User: A phenylalanine sits on a strand of my target, between an aspartate and an arginine. The target is a DUF4440 domain-containing protein from Brevundimonas, and the binder is an antibody Fv.

Target sequence: MSLAALTAVALLAAPPELQAAPFPTPPQALPAPATAGQCRPDPASAETPEALARRFHDIAFQQDIEAMAALLAPGAVLLNAHDDFRMSDTDFLSLLGVGRAGRTEIVQTLTSGAAAVLRERTATGGEILLVVQTDGGCVTGVTSFYD

Starting binder: VH: EVQLQESGPSLVKPSQTLSLTCSVTGDSEDIGALSWIRKFPGNKLEYMGYIKKDGSAYYHPSLKSRISITRDTSKNQHYLQLSSVTTEDTATYYCANINGEYWGEGTLVTVSA VL: DIVLTQSPATLSVTPGDSVSLSCRASQSVDVFLHWYQQKSHESPRLLIKYFYILVSGIPSRFSGSGSGTDFTLSINSVETEDFGMYFCQQGFQHPWTFGGGTKLEIK

How does the antibody meet that site?

Reply: That residue is Phe85. In the starting model, the heavy chain meets the stretch from His82 to Arg86, while the light chain reaches Phe85 and the helical residues Asp91, Ser94, Leu95 and Val98. All structures and binding effects here are computed, and only experiments could confirm them.

H: and L: mark the antibody's chains, each numbered sequentially, and unprefixed residues are the target's. Each trial is compared with the working design, the best so far.

User: Will H:I31R with H:I98L let the binder engage the target more strongly?

Reply: No, about as strongly, the prediction says, so neither is kept. In CDR-H1, H:Ile31 only grazes Arg86, and arginine finds no stable partner. In CDR-H3, leucine loosens H:Ile98's contact with Asp83 and Phe85. The pose moves and H:Asn99 loses its hydrogen bond to the Arg86 backbone, with no evident net cost.

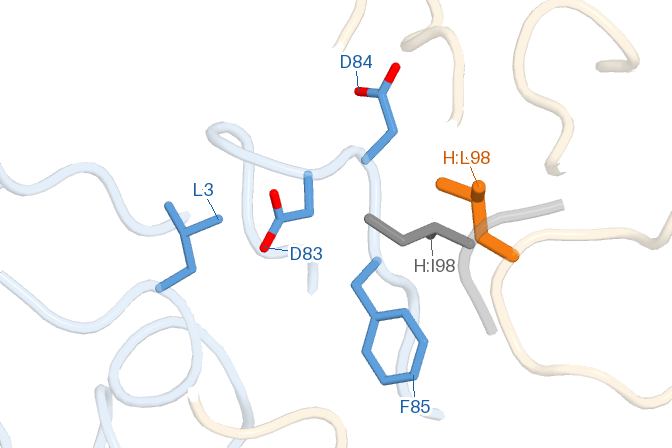
H:I98L near target Asp83, Asp84 and Phe85, with the old side chain gray, the new one orange and the target blue. Each close-up shows one of several predicted models, with close polar atoms joined by dashes; the text follows the consensus of the predictions, so the two can differ.

User: What are H:K53Y and H:I98Y likely to do to binding?

Reply: Likely diminish it, so both are dropped. In CDR-H2, H:Tyr53 keeps the lysine's backbone hydrogen bond to Asp84 but not its packing there. H:Tyr98 touches Phe85 but gives up Asp83, and H:Asn99 loses its bond to Arg86. The rings may fit this polar stretch poorly, though either could be responsible.

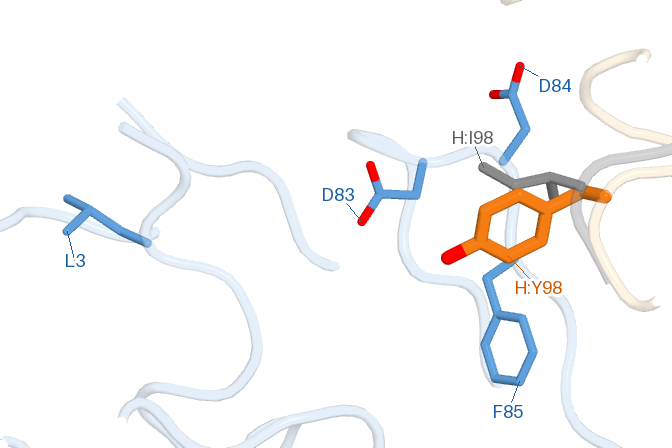
H:I98Y beside target Asp83, Asp84 and Phe85.

User: Suppose L:D30L were present. Would this become a poorer binder?

Reply: Yes, a poorer one by prediction, and the aspartate stays. This CDR-L1 position goes from brushing Leu6 to resting against Phe23. However, H:Ile98 loses Phe85 and L:Tyr52 loses Val98, which suggests a peripheral gain at the expense of central contacts.

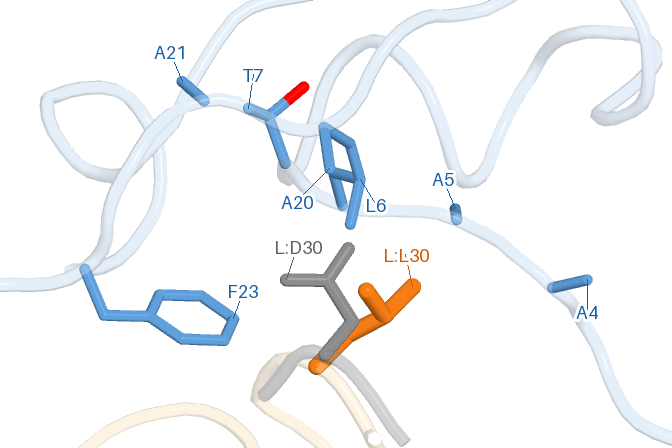
L:D30L with target Leu6 and Phe23.

User: Comment on whether L:K49H with L:F92L favours or disfavours binding.

Reply: The pair strongly disfavours predicted binding and is discarded. Framework residue L:Lys49 forms a salt bridge with Asp91, and L:Phe92 in CDR-L3 lies against Pro16. The variant cannot be placed reliably. A shorter, mostly neutral histidine would probably lose the salt bridge, but this trial cannot separate the substitutions.

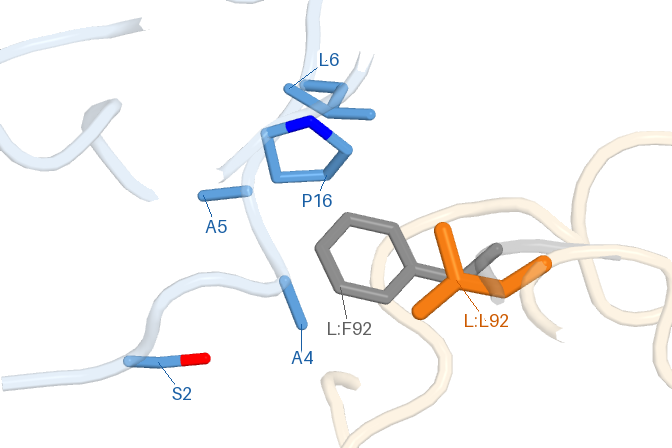
L:F92L near target Ser2, Leu6 and Pro16.

User: What does L:Y52I do to affinity for the target?

Reply: It reduces predicted affinity, so tyrosine remains. In CDR-L2, L:Tyr52 contacts Pro27 and Val98 and hydrogen-bonds to the Ser94 backbone. Isoleucine has neither the ring nor the hydroxyl, a plausible cause, although its pose is too uncertain to inspect.

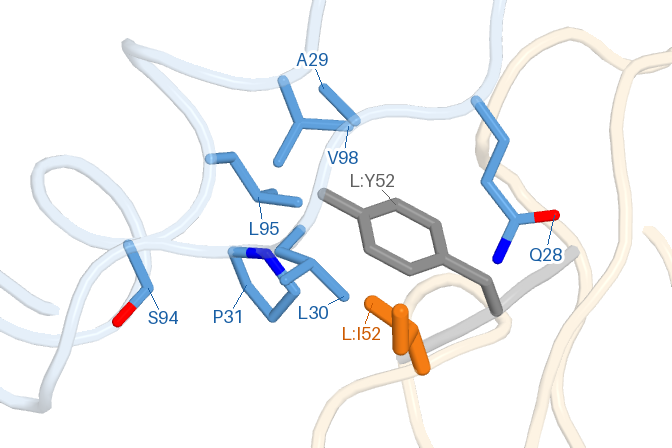
L:Y52I near target Ser94, Leu95 and Val98.

User: If the working design acquires L:Y50D, which direction would binding move?

Reply: Sharply downward, most likely, so it is rejected. L:Tyr50, also in CDR-L2, nestles against Phe85, Met87 and Leu95. No dependable pose emerges with aspartate, which presumably covers little of this hydrophobic patch and brings negative charge near Asp91.

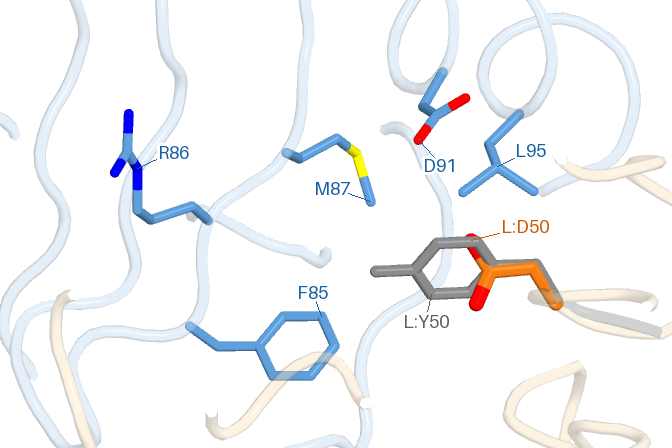
L:Y50D laid onto the earlier design's pose, with target Phe85, Met87, Asp91 and Leu95.

User: Will H:A33S with L:F32W let the binder engage more strongly?

Reply: Yes, more strongly in the model, and both enter the working design. In CDR-H1, H:Ala33 only skims Asp83 and Asp84, whereas serine hydrogen-bonds to the Asp83 backbone. In CDR-L1, L:Phe32 contacts Leu11, but the larger tryptophan meets Phe85. The pose shifts, and L:Tyr50 gains contact with Asp91. Either the new bond or the aromatic packing could account for the gain.

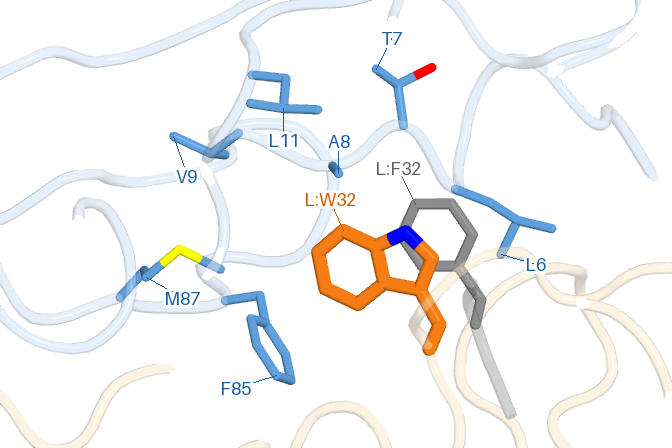
L:F32W with target Leu11, Phe85 and Met87.

User: What is H:I98L likely to do to binding by itself?

Reply: Likely nothing, so isoleucine stays. Leucine now lies against Asp83 and Phe85 just as its isomer does, suggesting that either shape serves. H:Tyr50 picks up a hydrogen bond to Asp83 and L:His94 loses Met1, without a clear net effect.

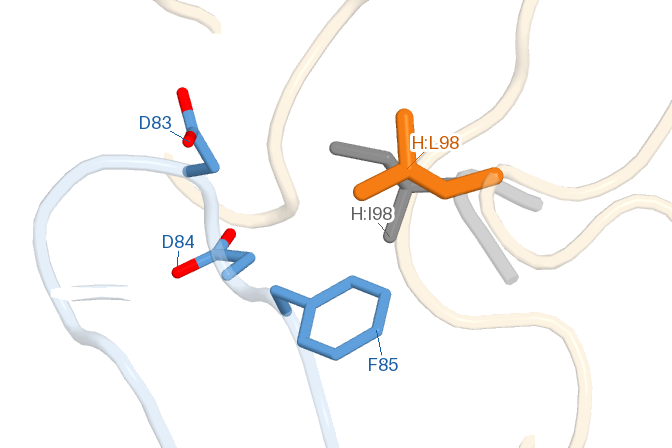
H:I98L beside target Asp83, Asp84 and Phe85.

User: Suppose H:Y50H were present. Would this become a poorer binder?

Reply: No, it is predicted to be a far better one, and histidine is carried forward. In CDR-H2, H:Tyr50 simply leans on Asp83, while histidine both touches it and hydrogen-bonds to it. The pose adjusts, and L:His94 in CDR-L3 leaves Met1 and bonds to Asp83 too. The smaller ring may let both chains reach the carboxylate with good geometry.

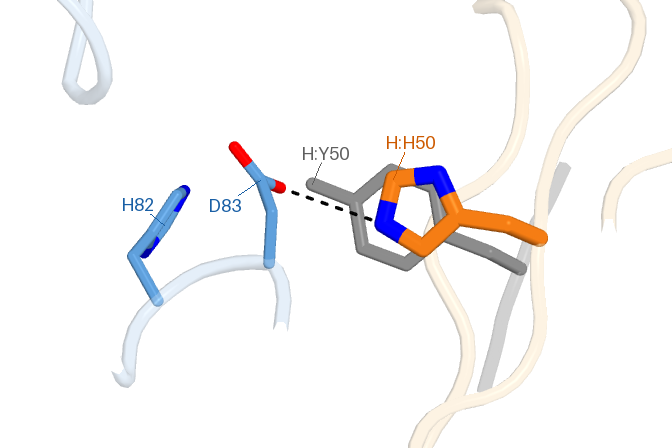
H:Y50H beside target His82 and Asp83.

User: Does H:E29I with L:G91P favour or disfavour binding?

Reply: The pair favours binding in the prediction, and both are kept. H:Glu29 in CDR-H1 has no lasting target contact, nor does isoleucine. In CDR-L3, L:Gly91 also has none, but proline presses against Phe85 and may stiffen the loop. As the pose shifts, H:Lys52 gains packing with His82, H:Ser33 loses its hydrogen bond and H:Ile98 leaves Asp83. Proline offers the more visible explanation, but is not tested alone.

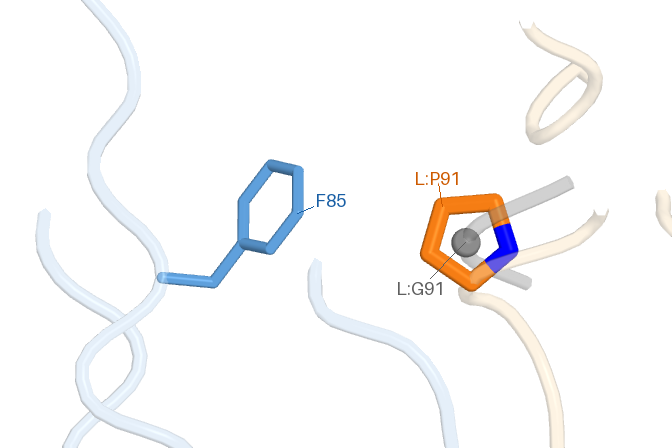
L:G91P beside target Phe85.

User: What do L:F51Y and L:F92M do to affinity?

Reply: They leave predicted affinity about where it is, and neither is adopted. L:Phe51 in CDR-L2 rests on Pro24 and Val98, while tyrosine only brushes Val98. L:Phe92 by now merely grazes Ser2, and methionine finds no steady partner. New contacts from H:Ile98 to Asp84 and L:His94 to Asp83 may offset the losses.

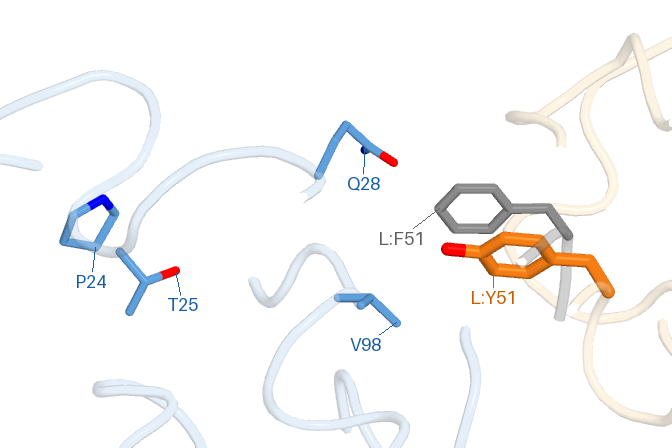
L:F51Y near target Pro24 and Val98.

User: If the working design acquires L:Y52D, which way would binding move?

Reply: Downward, most likely, so it is set aside. The tyrosine's contacts with Pro27, Val98 and the Ser94 backbone disappear, and the pose moves. Aspartate is probably too short and too polar to span that surface.

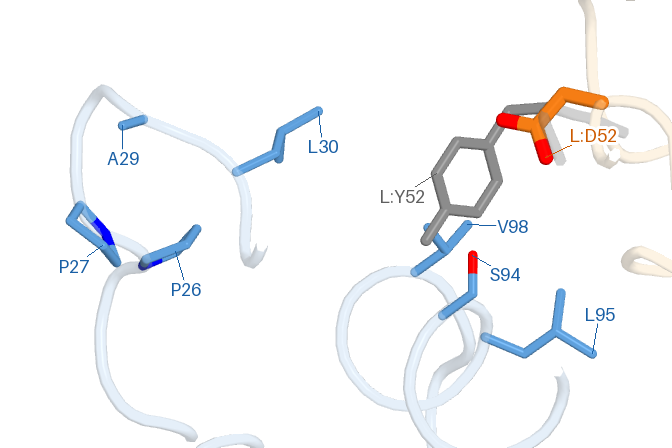
L:Y52D with target Pro27, Ser94 and Val98.

User: Will L:Y50K with L:Y52E let the binder engage more strongly?

Reply: No, far less strongly by prediction, and both tyrosines stay. Together they cover Pro27, Phe85, Met87, Asp91, Leu95 and Val98, and without them the model finds no trustworthy pose. Flexible, charged side chains seem ill suited to this largely nonpolar surface, though their separate costs are unknown.

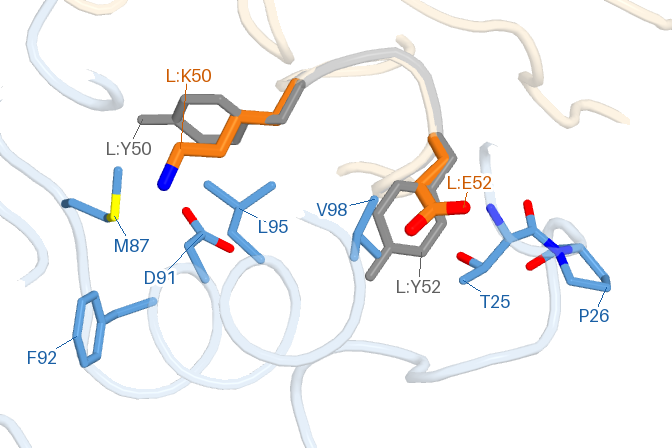
L:Y50K and L:Y52E laid onto the earlier design's pose, near target Met87, Asp91, Leu95 and Val98.

User: What are L:Y50M and L:Y52W likely to do to binding?

Reply: Likely diminish it, so neither is retained. L:Met50 keeps Phe85 and Leu95 but lets go of Met87 and Asp91. L:Trp52 touches Leu30, Ser94 and Val98, but loses Pro27 and the backbone hydrogen bond. L:Trp96 also comes away from Phe85. Hydrophobic bulk alone apparently cannot replace the fit of this tyrosine pair.

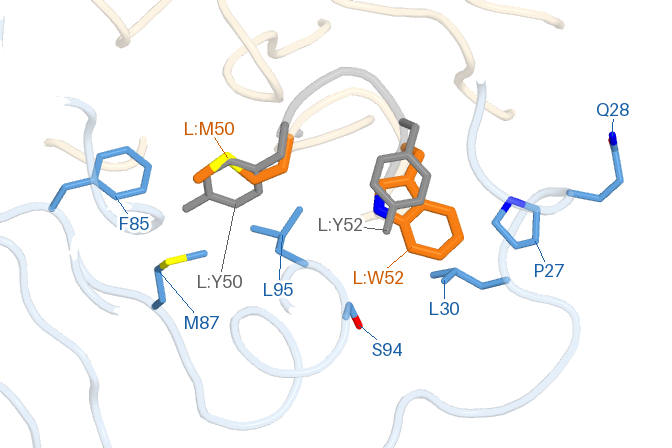
L:Y50M and L:Y52W among target Leu30, Phe85, Ser94 and Leu95.

User: Suppose L:Y52N were present. Would this become a poorer binder?

Reply: Yes, a poorer one in the model, and it is dropped. Asparagine holds none of the tyrosine's contacts, the pose changes, and neighbouring L:Ile53 loses Ser94. Since isoleucine and aspartate also fare worse, the common problem seems to be losing tyrosine's reach and shape, whatever the charge.

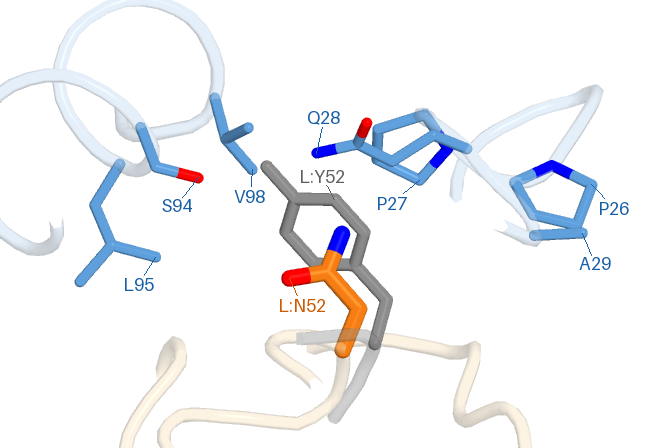
L:Y52N near target Pro27, Ser94 and Val98.

User: Comment on whether L:F51R favours or disfavours binding.

Reply: It is predicted to disfavour binding, so phenylalanine stays. Arginine trades packing with Pro24 and Val98 for glancing contact with Gln28 and Val98. The pose shifts and L:Val31 loses Leu95. An uncharged ring probably suits this nonpolar spot better.

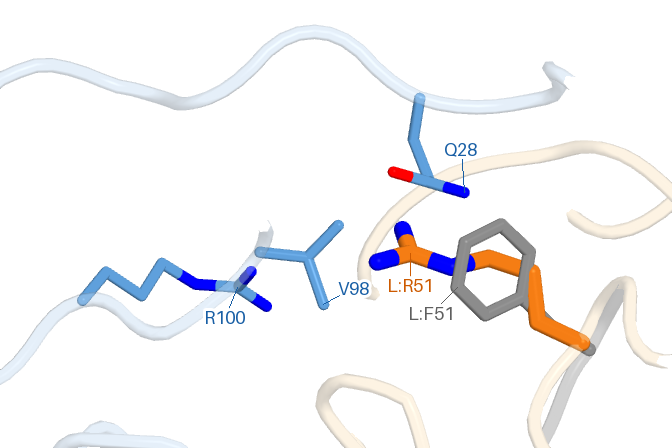
L:F51R, with the old binder laid onto the new pose, near target Gln28, Val98 and Arg100.

User: What does L:F92L alone do to affinity?

Reply: It leaves predicted affinity essentially unchanged and is not adopted. Leucine contacts Ala14 where phenylalanine skims Ser2, and H:Ile98 gains Asp84. This tolerance points to L:K49H as the cause of the earlier pair's large drop, though the design has changed since.

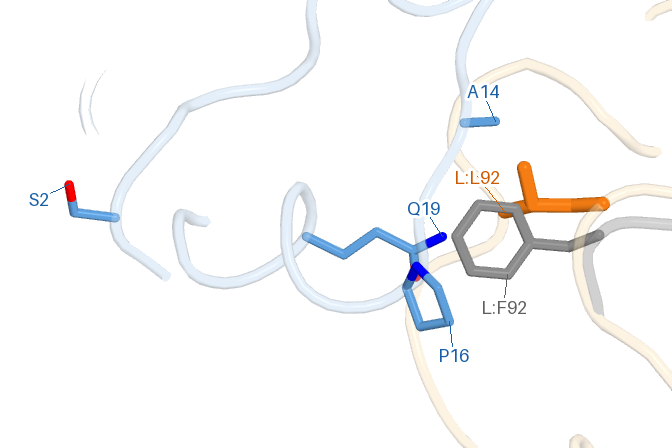
L:F92L near target Ser2, Ala14 and Pro16.

User: Which design comes out best overall?

Reply: The one carrying H:E29I, H:A33S, H:Y50H, L:F32W and L:G91P. It is predicted to bind far better than the start, with a confidently modelled interface.

Final sequence: VH: EVQLQESGPSLVKPSQTLSLTCSVTGDSIDIGSLSWIRKFPGNKLEYMGHIKKDGSAYYHPSLKSRISITRDTSKNQHYLQLSSVTTEDTATYYCANINGEYWGEGTLVTVSA VL: DIVLTQSPATLSVTPGDSVSLSCRASQSVDVWLHWYQQKSHESPRLLIKYFYILVSGIPSRFSGSGSGTDFTLSINSVETEDFGMYFCQQPFQHPWTFGGGTKLEIK

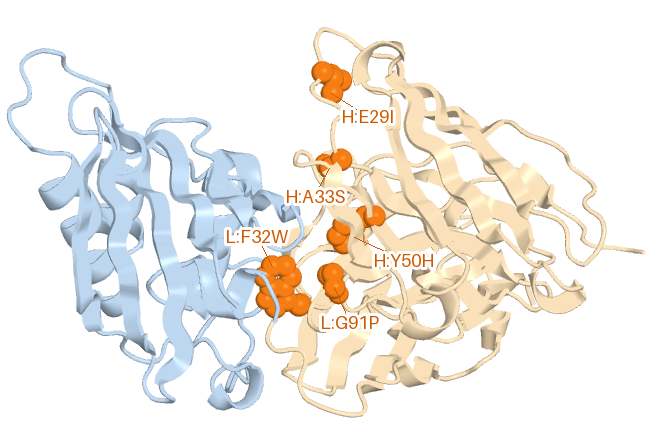
The whole final complex, with the target pale blue, the binder pale orange and side chains that differ from the start as orange spheres.

User: What does this target want from a binder?

Reply: The predictions favour surrounding Phe85 with rings, supplied here by L:Trp32, L:Tyr50, L:Pro91 and L:Trp96. At Asp83 they favour compact hydrogen-bond donors, H:His50 and L:His94, and H:Y50H is the clearest single gain. H:Lys52, H:Lys53 and H:Asn99 add backbone-mediated hydrogen bonds to His82, Asp84 and Arg86.

Along the helical face, they favour tyrosines at L:50 and L:52, an aromatic at L:51 and probably lysine at L:49 to pair with Asp91. L:92 tolerates other hydrophobic side chains, and H:98 accepts leucine. The changes to avoid are charged or smaller replacements for the CDR-L2 aromatics, tyrosines at H:53 and H:98 together, and peripheral contacts gained at the cost of those around Phe85 and Val98.